The target is an HTH cro/C1-type domain-containing protein.

Target sequence: MAEKFSHYDSADYLETEEDIRLYLEACQDEGGDDPAFIVHTLGVVARARNMSQLARDSGLTRAGLYKALSPEGNPSFATVQKVAKGLGLKLTIQPISQ

Starting nanobody, numbered sequentially along the chain: QVQLVESGGGLVQAGGSLRLSCAASGSISRADAAGWYRQAPGKQRELVAAIFFGGKTKYADSVKGRFTISRDNAKNTVYLQMNSLKPGDTAVYYCNLIWEKFGAIDEYWGQGTQVTVSS

Predicted structure:
Amino acid sequence: MAEKFSHYDSADYLETEEDIRLYLEACQDEGGDDPAFIVHTLGVVARARNMSQLARDSGLTRAGLYKALSPEGNPSFATVQKVAKGLGLKLTIQPISQ
Amino acid sequence: QVQLVESGGGLVQAGGSLRLSCAASGSISRADAAGWYRQAPGKQRELVAAIFFGGKTKYADSVKGRFTISRDNAKNTVYLQMNSLKPGDTAVYYCNLIWEKFGAIDEYWGQGTQVTVSS
């Protein structure tokens, strides 16, 4: 009965760099200490830009990138760093007591 | 499994305001999208407003400037503020939440709340 999105993809709503910036800020606020959530949100950003281009820029095979960003992926920190760099992002370490 | 319960519907005169609430049984802070839909008798269900992870919103043209969707993650609640109501806004309003998984989505619906706008 319910009308639903026939195809829903969060990446479709990340149209501008500001959209992406606010999206990533929300990720940090709502789940920045959860590896699975971080991987999910990187996957959304990757799809908003270009998976093929990201694979080339990250030095990963396209299959490797797909697997790393899947719901059951368990990418190494090195892989996450490569993906983040390919997306033009930097990973930082900050104290959690604030 | 998330349960959604809408409230705040009722009978209101044209020009009036109502605020709909959609209470979720679990955390909504990581939901990829929340939305309000409506269905009038004899019509298909239509999207009224959506709010996405990161705060971006979208509205049906017929409600822009009059309706505002918002969410309060601390209360696990999605709201629809409806101002300047018109008889054409009369419908059952449904709340919807979506969590995206790679290759799939988890989609949840409430049971609906009736809004009736009298002239």

All structures and effects described here are computational predictions, assessed at the binding interface, and none has been measured.

After R30D in CDR1, the predicted affinity for the target is lower. The binder's Arg30 forms a salt bridge with target Asp34, hydrogen bonds to the backbone of target Glu30 and rests against Phe37. Aspartate keeps only the Phe37 contact, although binder Ser29 gains a hydrogen bond to Glu30. A negative charge is probably unwelcome beside two acidic target residues. The starting design remains the incumbent.

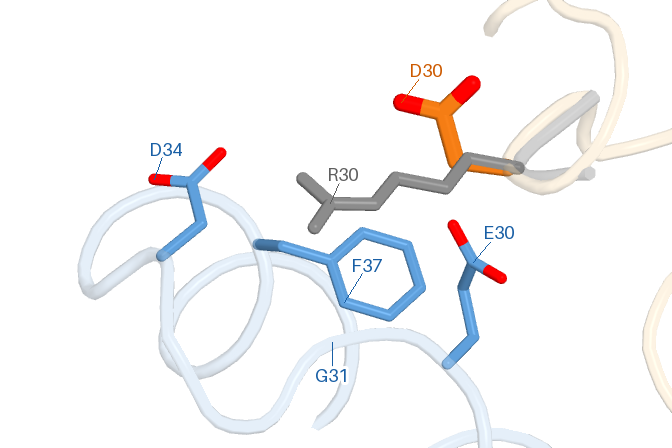
R30D beside target Glu30, Asp34 and Phe37, with the old side chain in gray, the new one in orange and target residues in blue. The close-ups each come from a single predicted structure, whose polar contacts are dashed; the text goes by what most predictions agree on, which may be fewer bonds.

The next mutant carries F53L in CDR2 and is predicted to bind about as tightly as the incumbent. The binder's Phe53 lies across a largely hydrophobic helical surface made of target Tyr23, Ala26, Cys27, Glu30 and Phe37. Leucine reaches only Tyr23, Ala26 and Cys27, which suggests that covering this part of the patch is enough. With no gain, the substitution is not kept.

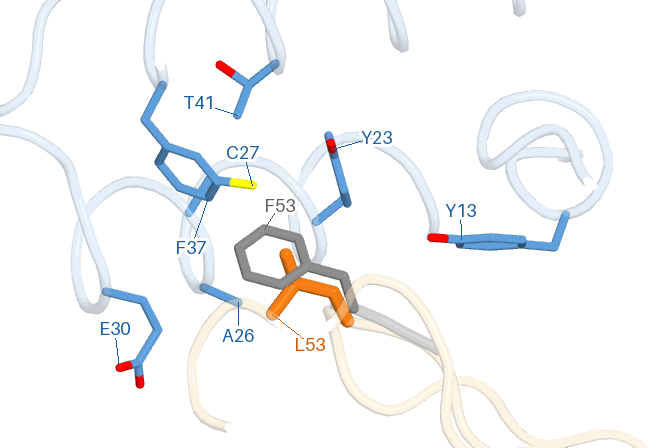
F53L with target Tyr23, Ala26, Cys27, Glu30 and Phe37.

For the K56E mutant, modelled binding deteriorates sharply. Lys56 in CDR2 forms salt bridges with target Glu15 and Asp19 and hydrogen bonds to the backbone of Tyr13. With glutamate there, the complex cannot be placed reliably, so there are no new contacts to read. Repulsion from the acidic pair is the likely cause, and lysine stays.

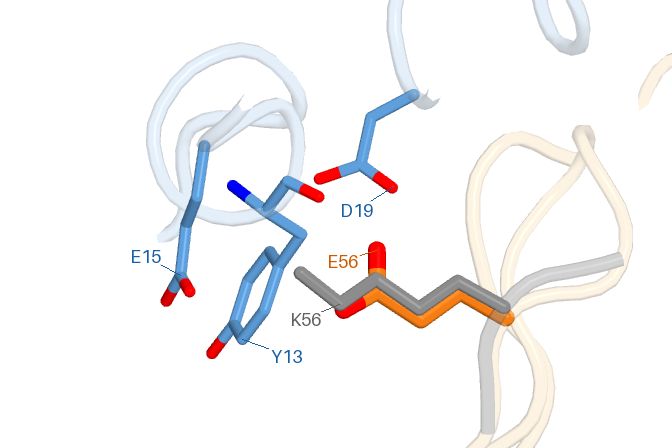
K56E with target Tyr13, Glu15 and Asp19.

After E100I in CDR3, the computed affinity is lower. The binder's Glu100 pairs with target Arg47, hydrogen bonds to Ser10 and touches Tyr8, though it also sits near the like charge of Asp9. Isoleucine still touches Ser10 and Arg47 and bonds to the latter through its backbone, but it cannot form a salt bridge. The binder shifts, and its Asp32 and Lys56 lose hydrogen bonds. The charge pair appears to help hold it in place, and Glu100 is retained.

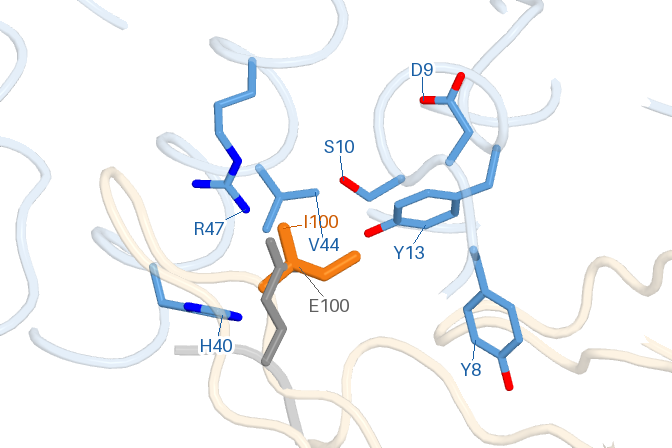
E100I with target Tyr8, Asp9, Ser10 and Arg47.

With K56R, the nanobody is expected to be a looser binder than the incumbent. Arginine preserves the salt bridges to target Glu15 and Asp19 and lies against Tyr13, but lacks lysine's hydrogen bond to the Tyr13 backbone. Positive charge alone is apparently not sufficient, and the broader guanidinium group may fit this site less well. Lysine stays.

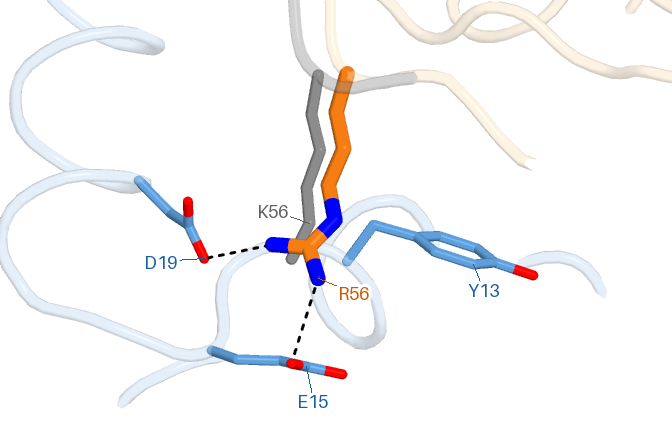
K56R with target Tyr13, Glu15 and Asp19.

For the R30G mutant, predicted binding weakens. Glycine makes a backbone hydrogen bond to target Glu30, but has no side chain to reach Asp34 or Phe37. The lost side-chain contact, or added flexibility in CDR1, could account for the drop. The incumbent is unchanged.

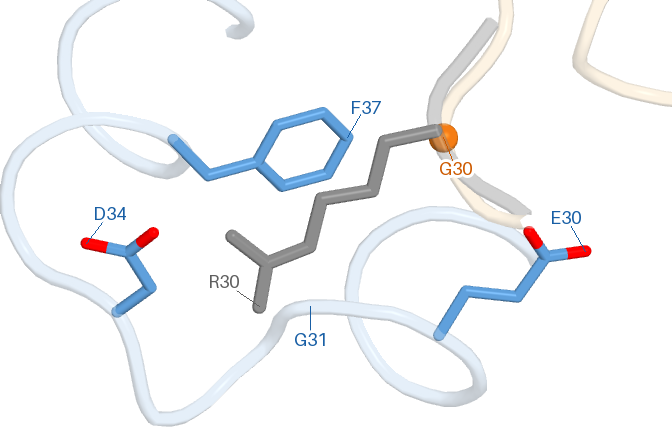
R30G with target Glu30, Asp34 and Phe37.

After D32Y in CDR1, the predicted affinity is much lower. The binder's Asp32 hydrogen bonds to target Ser10 and His40, and lies against Tyr8, to which its backbone also bonds. The tyrosine mutant yields no dependable model of the complex. A large ring probably cannot be accommodated where a short polar side chain sits, and the substitution is dropped.

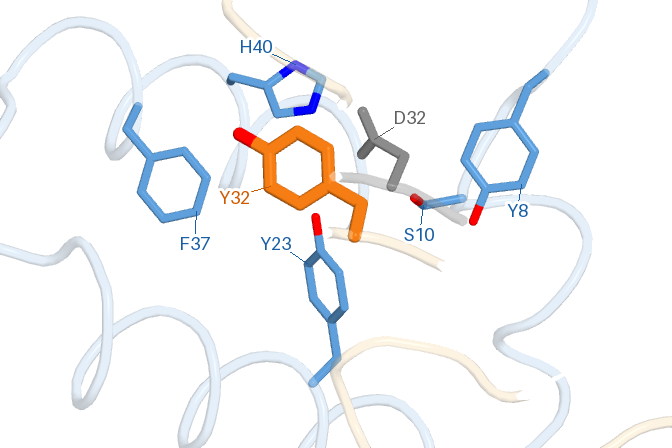
D32Y with target Tyr8, Ser10, Tyr23, Phe37 and His40.

R30N gives a binder predicted to be about as tight as the incumbent. Like aspartate, asparagine touches only target Phe37, so arginine's salt bridge to Asp34 seems dispensable. Taken together, the substitutions here suggest that the position needs a side chain against Phe37 and no negative charge. Arg30 is retained, since the change brings no advantage.

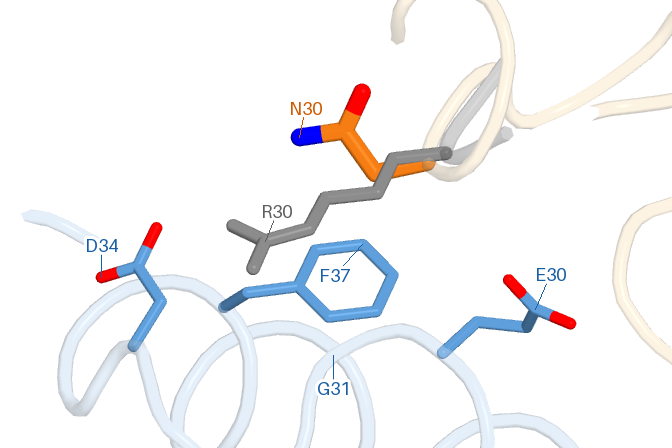
R30N with target Glu30, Asp34 and Phe37.

For the I105L mutant in CDR3, modelled binding improves. Both isoleucine and leucine sit against target Tyr8, so the local contacts do not explain the gain. Elsewhere, binder Ser29 gains a hydrogen bond to target Glu30, and Arg30 trades its bond to that residue's backbone for a salt bridge with its side chain. Binder Asp32 loses its hydrogen bonds to Tyr8 and Ser10. Leucine's different branching may let the interface settle differently. This mutant becomes the incumbent.

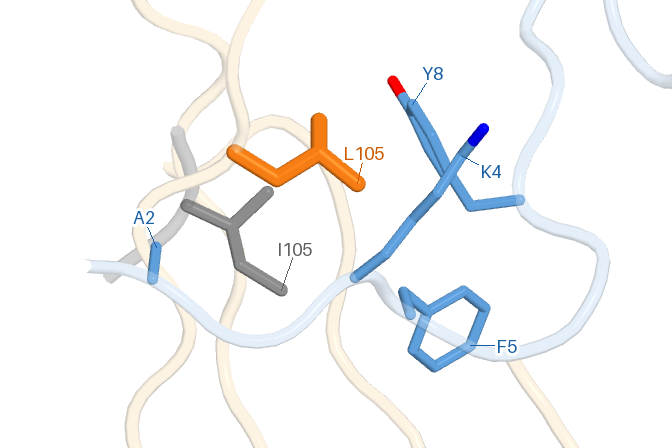
I105L with target Lys4, Phe5 and Tyr8.

After S29Y in CDR1, the computed affinity falls below that of the new incumbent. The binder's Ser29 hydrogen bonds to target Glu30, whereas tyrosine merely leans on it. Neighbouring Arg30 also loses its salt bridge to Glu30 and returns to bonding with the backbone. The bulky ring seems to disturb these polar contacts, and hydrogen bonds regained by binder Asp32 and Lys56 do not compensate. Serine stays.

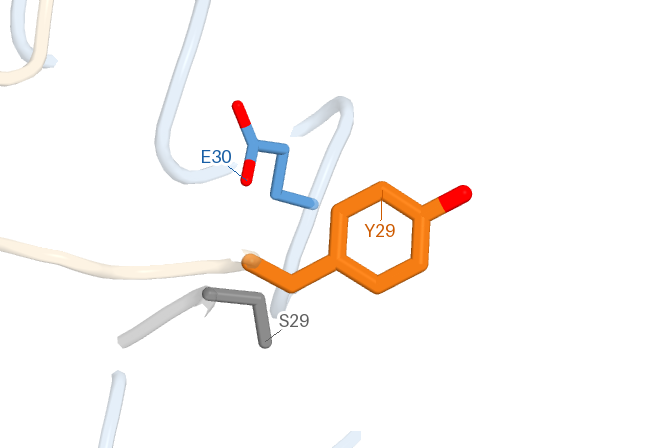
S29Y with target Glu30.

With F52N in CDR2, the nanobody is predicted to be a tighter binder than the incumbent. Phe52 touches target Tyr8 and Tyr13, while asparagine touches only Tyr13. Binder Ala50 now reaches Tyr13 too, and Asp32 gains a hydrogen bond to target Tyr23. Ser29 and Arg30 lose their hydrogen bond and salt bridge to Glu30, with Arg30 bonding to its backbone instead. Removing the ring may let the surrounding residues sit closer to the target's tyrosines. F52N is carried forward alongside I105L.

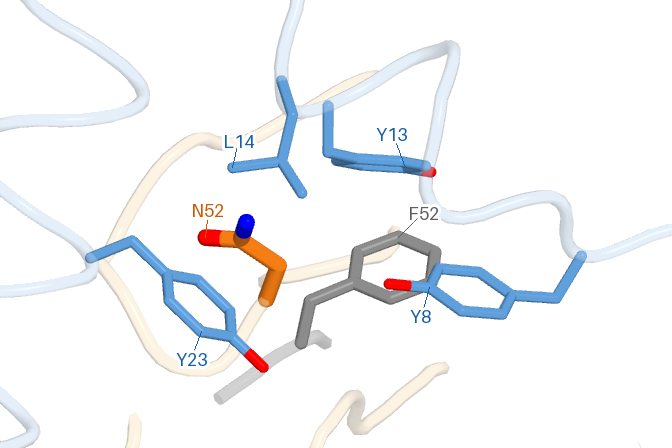
F52N with target Tyr8, Tyr13, Leu14 and Tyr23.

For the E100S mutant, predicted binding deteriorates greatly. In the current incumbent, Glu100 rests against target Val44 and forms its salt bridge with Arg47. Serine is short and uncharged, and no trustworthy bound arrangement emerges. As with isoleucine, losing the partner for Arg47 is a plausible cause. Glutamate stays.

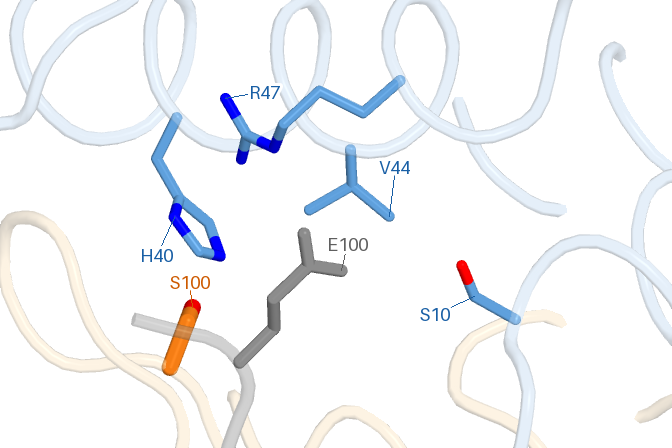
E100S laid onto the earlier design's pose, with target Ser10, His40, Val44 and Arg47.

After F53L, now made in the background of F52N and I105L, the predicted affinity is about the same. Leucine again covers target Tyr23, Ala26 and Cys27 and gives up Glu30 and Phe37. Binder Arg30 loses its hydrogen bond to the Glu30 backbone and Lys56 its salt bridge to Glu15, at no clear overall cost. The patch appears to accept either hydrophobic side chain, and Phe53 is retained.

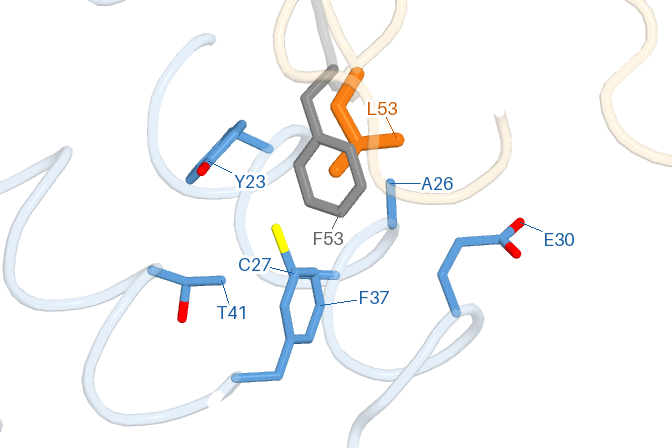
F53L with target Tyr23, Ala26, Cys27, Glu30 and Phe37.

F102I in CDR3 is expected to give a far looser binder than the incumbent. The binder's Phe102 lies against target Tyr66, Ser70 and Pro71, where a helix runs into a loop. Isoleucine keeps Ser70 and Pro71 but misses Tyr66, and framework Asn73 loses its hydrogen bond to target Glu30. New hydrogen bonds from binder Asp32 to His40 and from Glu100 to Ser10 do not make up the difference. The aromatic contact with Tyr66 is probably important, and phenylalanine stays.

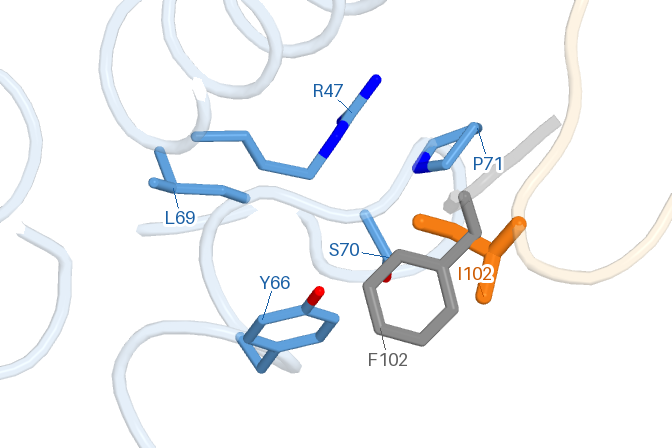
F102I with target Tyr66, Leu69, Ser70 and Pro71.

For the A50L mutant in CDR2, modelled binding worsens markedly. Ala50 touches target Tyr13, and leucine extends to Tyr8 as well. However, binder Asp32 exchanges its hydrogen bond to Tyr23 for bonds to Tyr8 and His40, Lys58 loses its close fit against target Asp12, and Glu100 leaves Val44. As at position 52, bulk between Tyr8 and Tyr13 may keep nearby residues from seating well. The substitution is dropped.

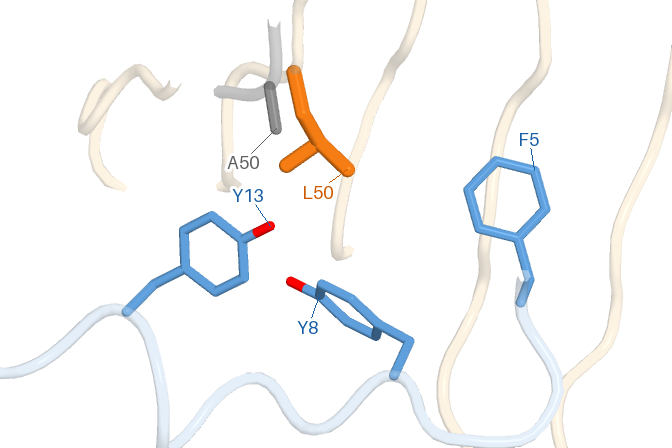
A50L with target Phe5, Tyr8 and Tyr13.

After G54Y in CDR2, the computed affinity is far lower. Gly54 only grazes target Leu22, Tyr23 and Ala26. Tyrosine presses against Leu14, Asp19, Leu22 and Tyr23, and hydrogen bonds to Asp19 and the Tyr13 backbone. The binder moves, though, and loses the contacts of its Asp32 with Tyr23 and Ala50 with Tyr13, along with the bond from Lys58 to the Asp12 backbone. The ring seems to win local contacts at the expense of the wider fit, and the loop may also need glycine's flexibility. Glycine stays.

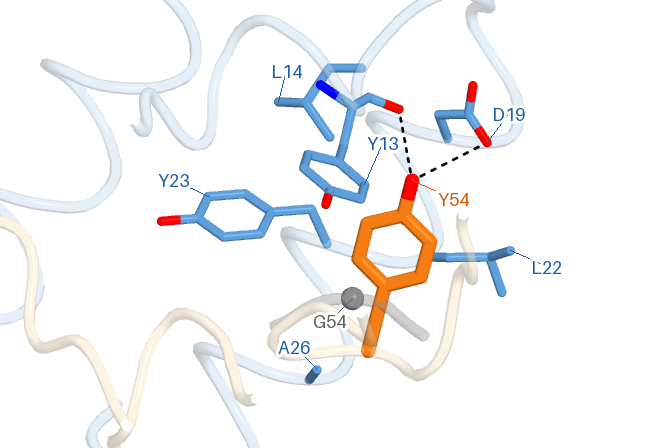
G54Y with target Tyr13, Leu14, Asp19, Leu22, Tyr23 and Ala26.

With E100V, the nanobody is predicted to bind far more loosely than the incumbent. Valine might suit target Val44, which Glu100 touches, but offers no charge to Arg47, and the complex cannot be modelled with confidence. Every uncharged replacement tried here does worse, which points to the salt bridge as the feature that matters. The substitution is not kept.

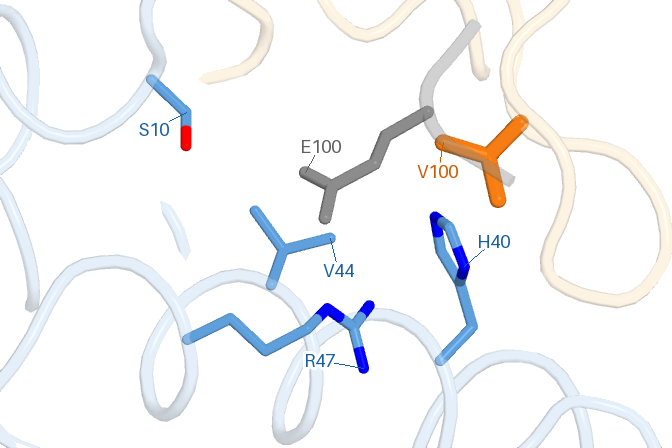
E100V laid onto the earlier design's pose, with target Ser10, His40, Val44 and Arg47.

The best design overall carries F52N and I105L. It is predicted to bind far better than the starting nanobody, and its modelled interface is of moderate confidence.

Final sequence: QVQLVESGGGLVQAGGSLRLSCAASGSISRADAAGWYRQAPGKQRELVAAINFGGKTKYADSVKGRFTISRDNAKNTVYLQMNSLKPGDTAVYYCNLIWEKFGALDEYWGQGTQVTVSS

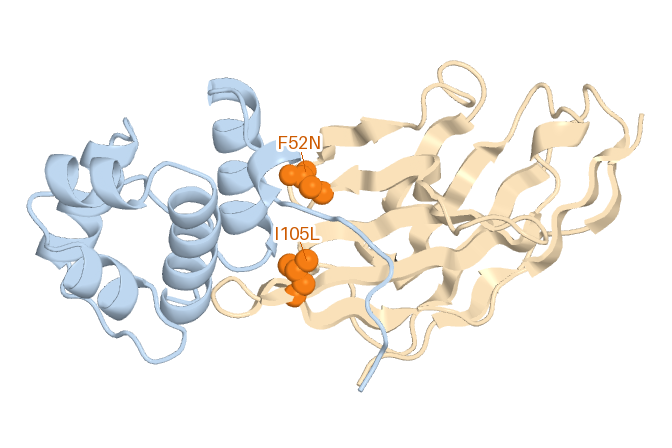
The whole final complex, with the target in pale blue, the binder in pale orange and the side chains at positions 52 and 105 as orange spheres.

The predictions favor a binder that matches the target's charges at two sites: glutamate at position 100 for target Arg47, and lysine at 56 for Glu15 and Asp19. Uncharged residues at 100 do worse, as do both glutamate and arginine at 56. Position 30, near the acidic Glu30 and Asp34, is more forgiving and takes arginine or asparagine, but not aspartate or glycine.

For the hydrophobic contacts, the predictions favor phenylalanine at 102 against target Tyr66, Ser70 and Pro71, leucine over isoleucine at 105 against Tyr8, and either phenylalanine or leucine at 53 over Tyr23, Ala26 and Cys27. Around target Tyr8, Tyr13 and Tyr23 they favor compact residues: Asp32, Ala50, Asn52 and Gly54 on the binder, with Ser29 similarly small beside Glu30. Added bulk at these positions is best avoided, since it lowers predicted affinity even where the larger side chain makes new contacts of its own.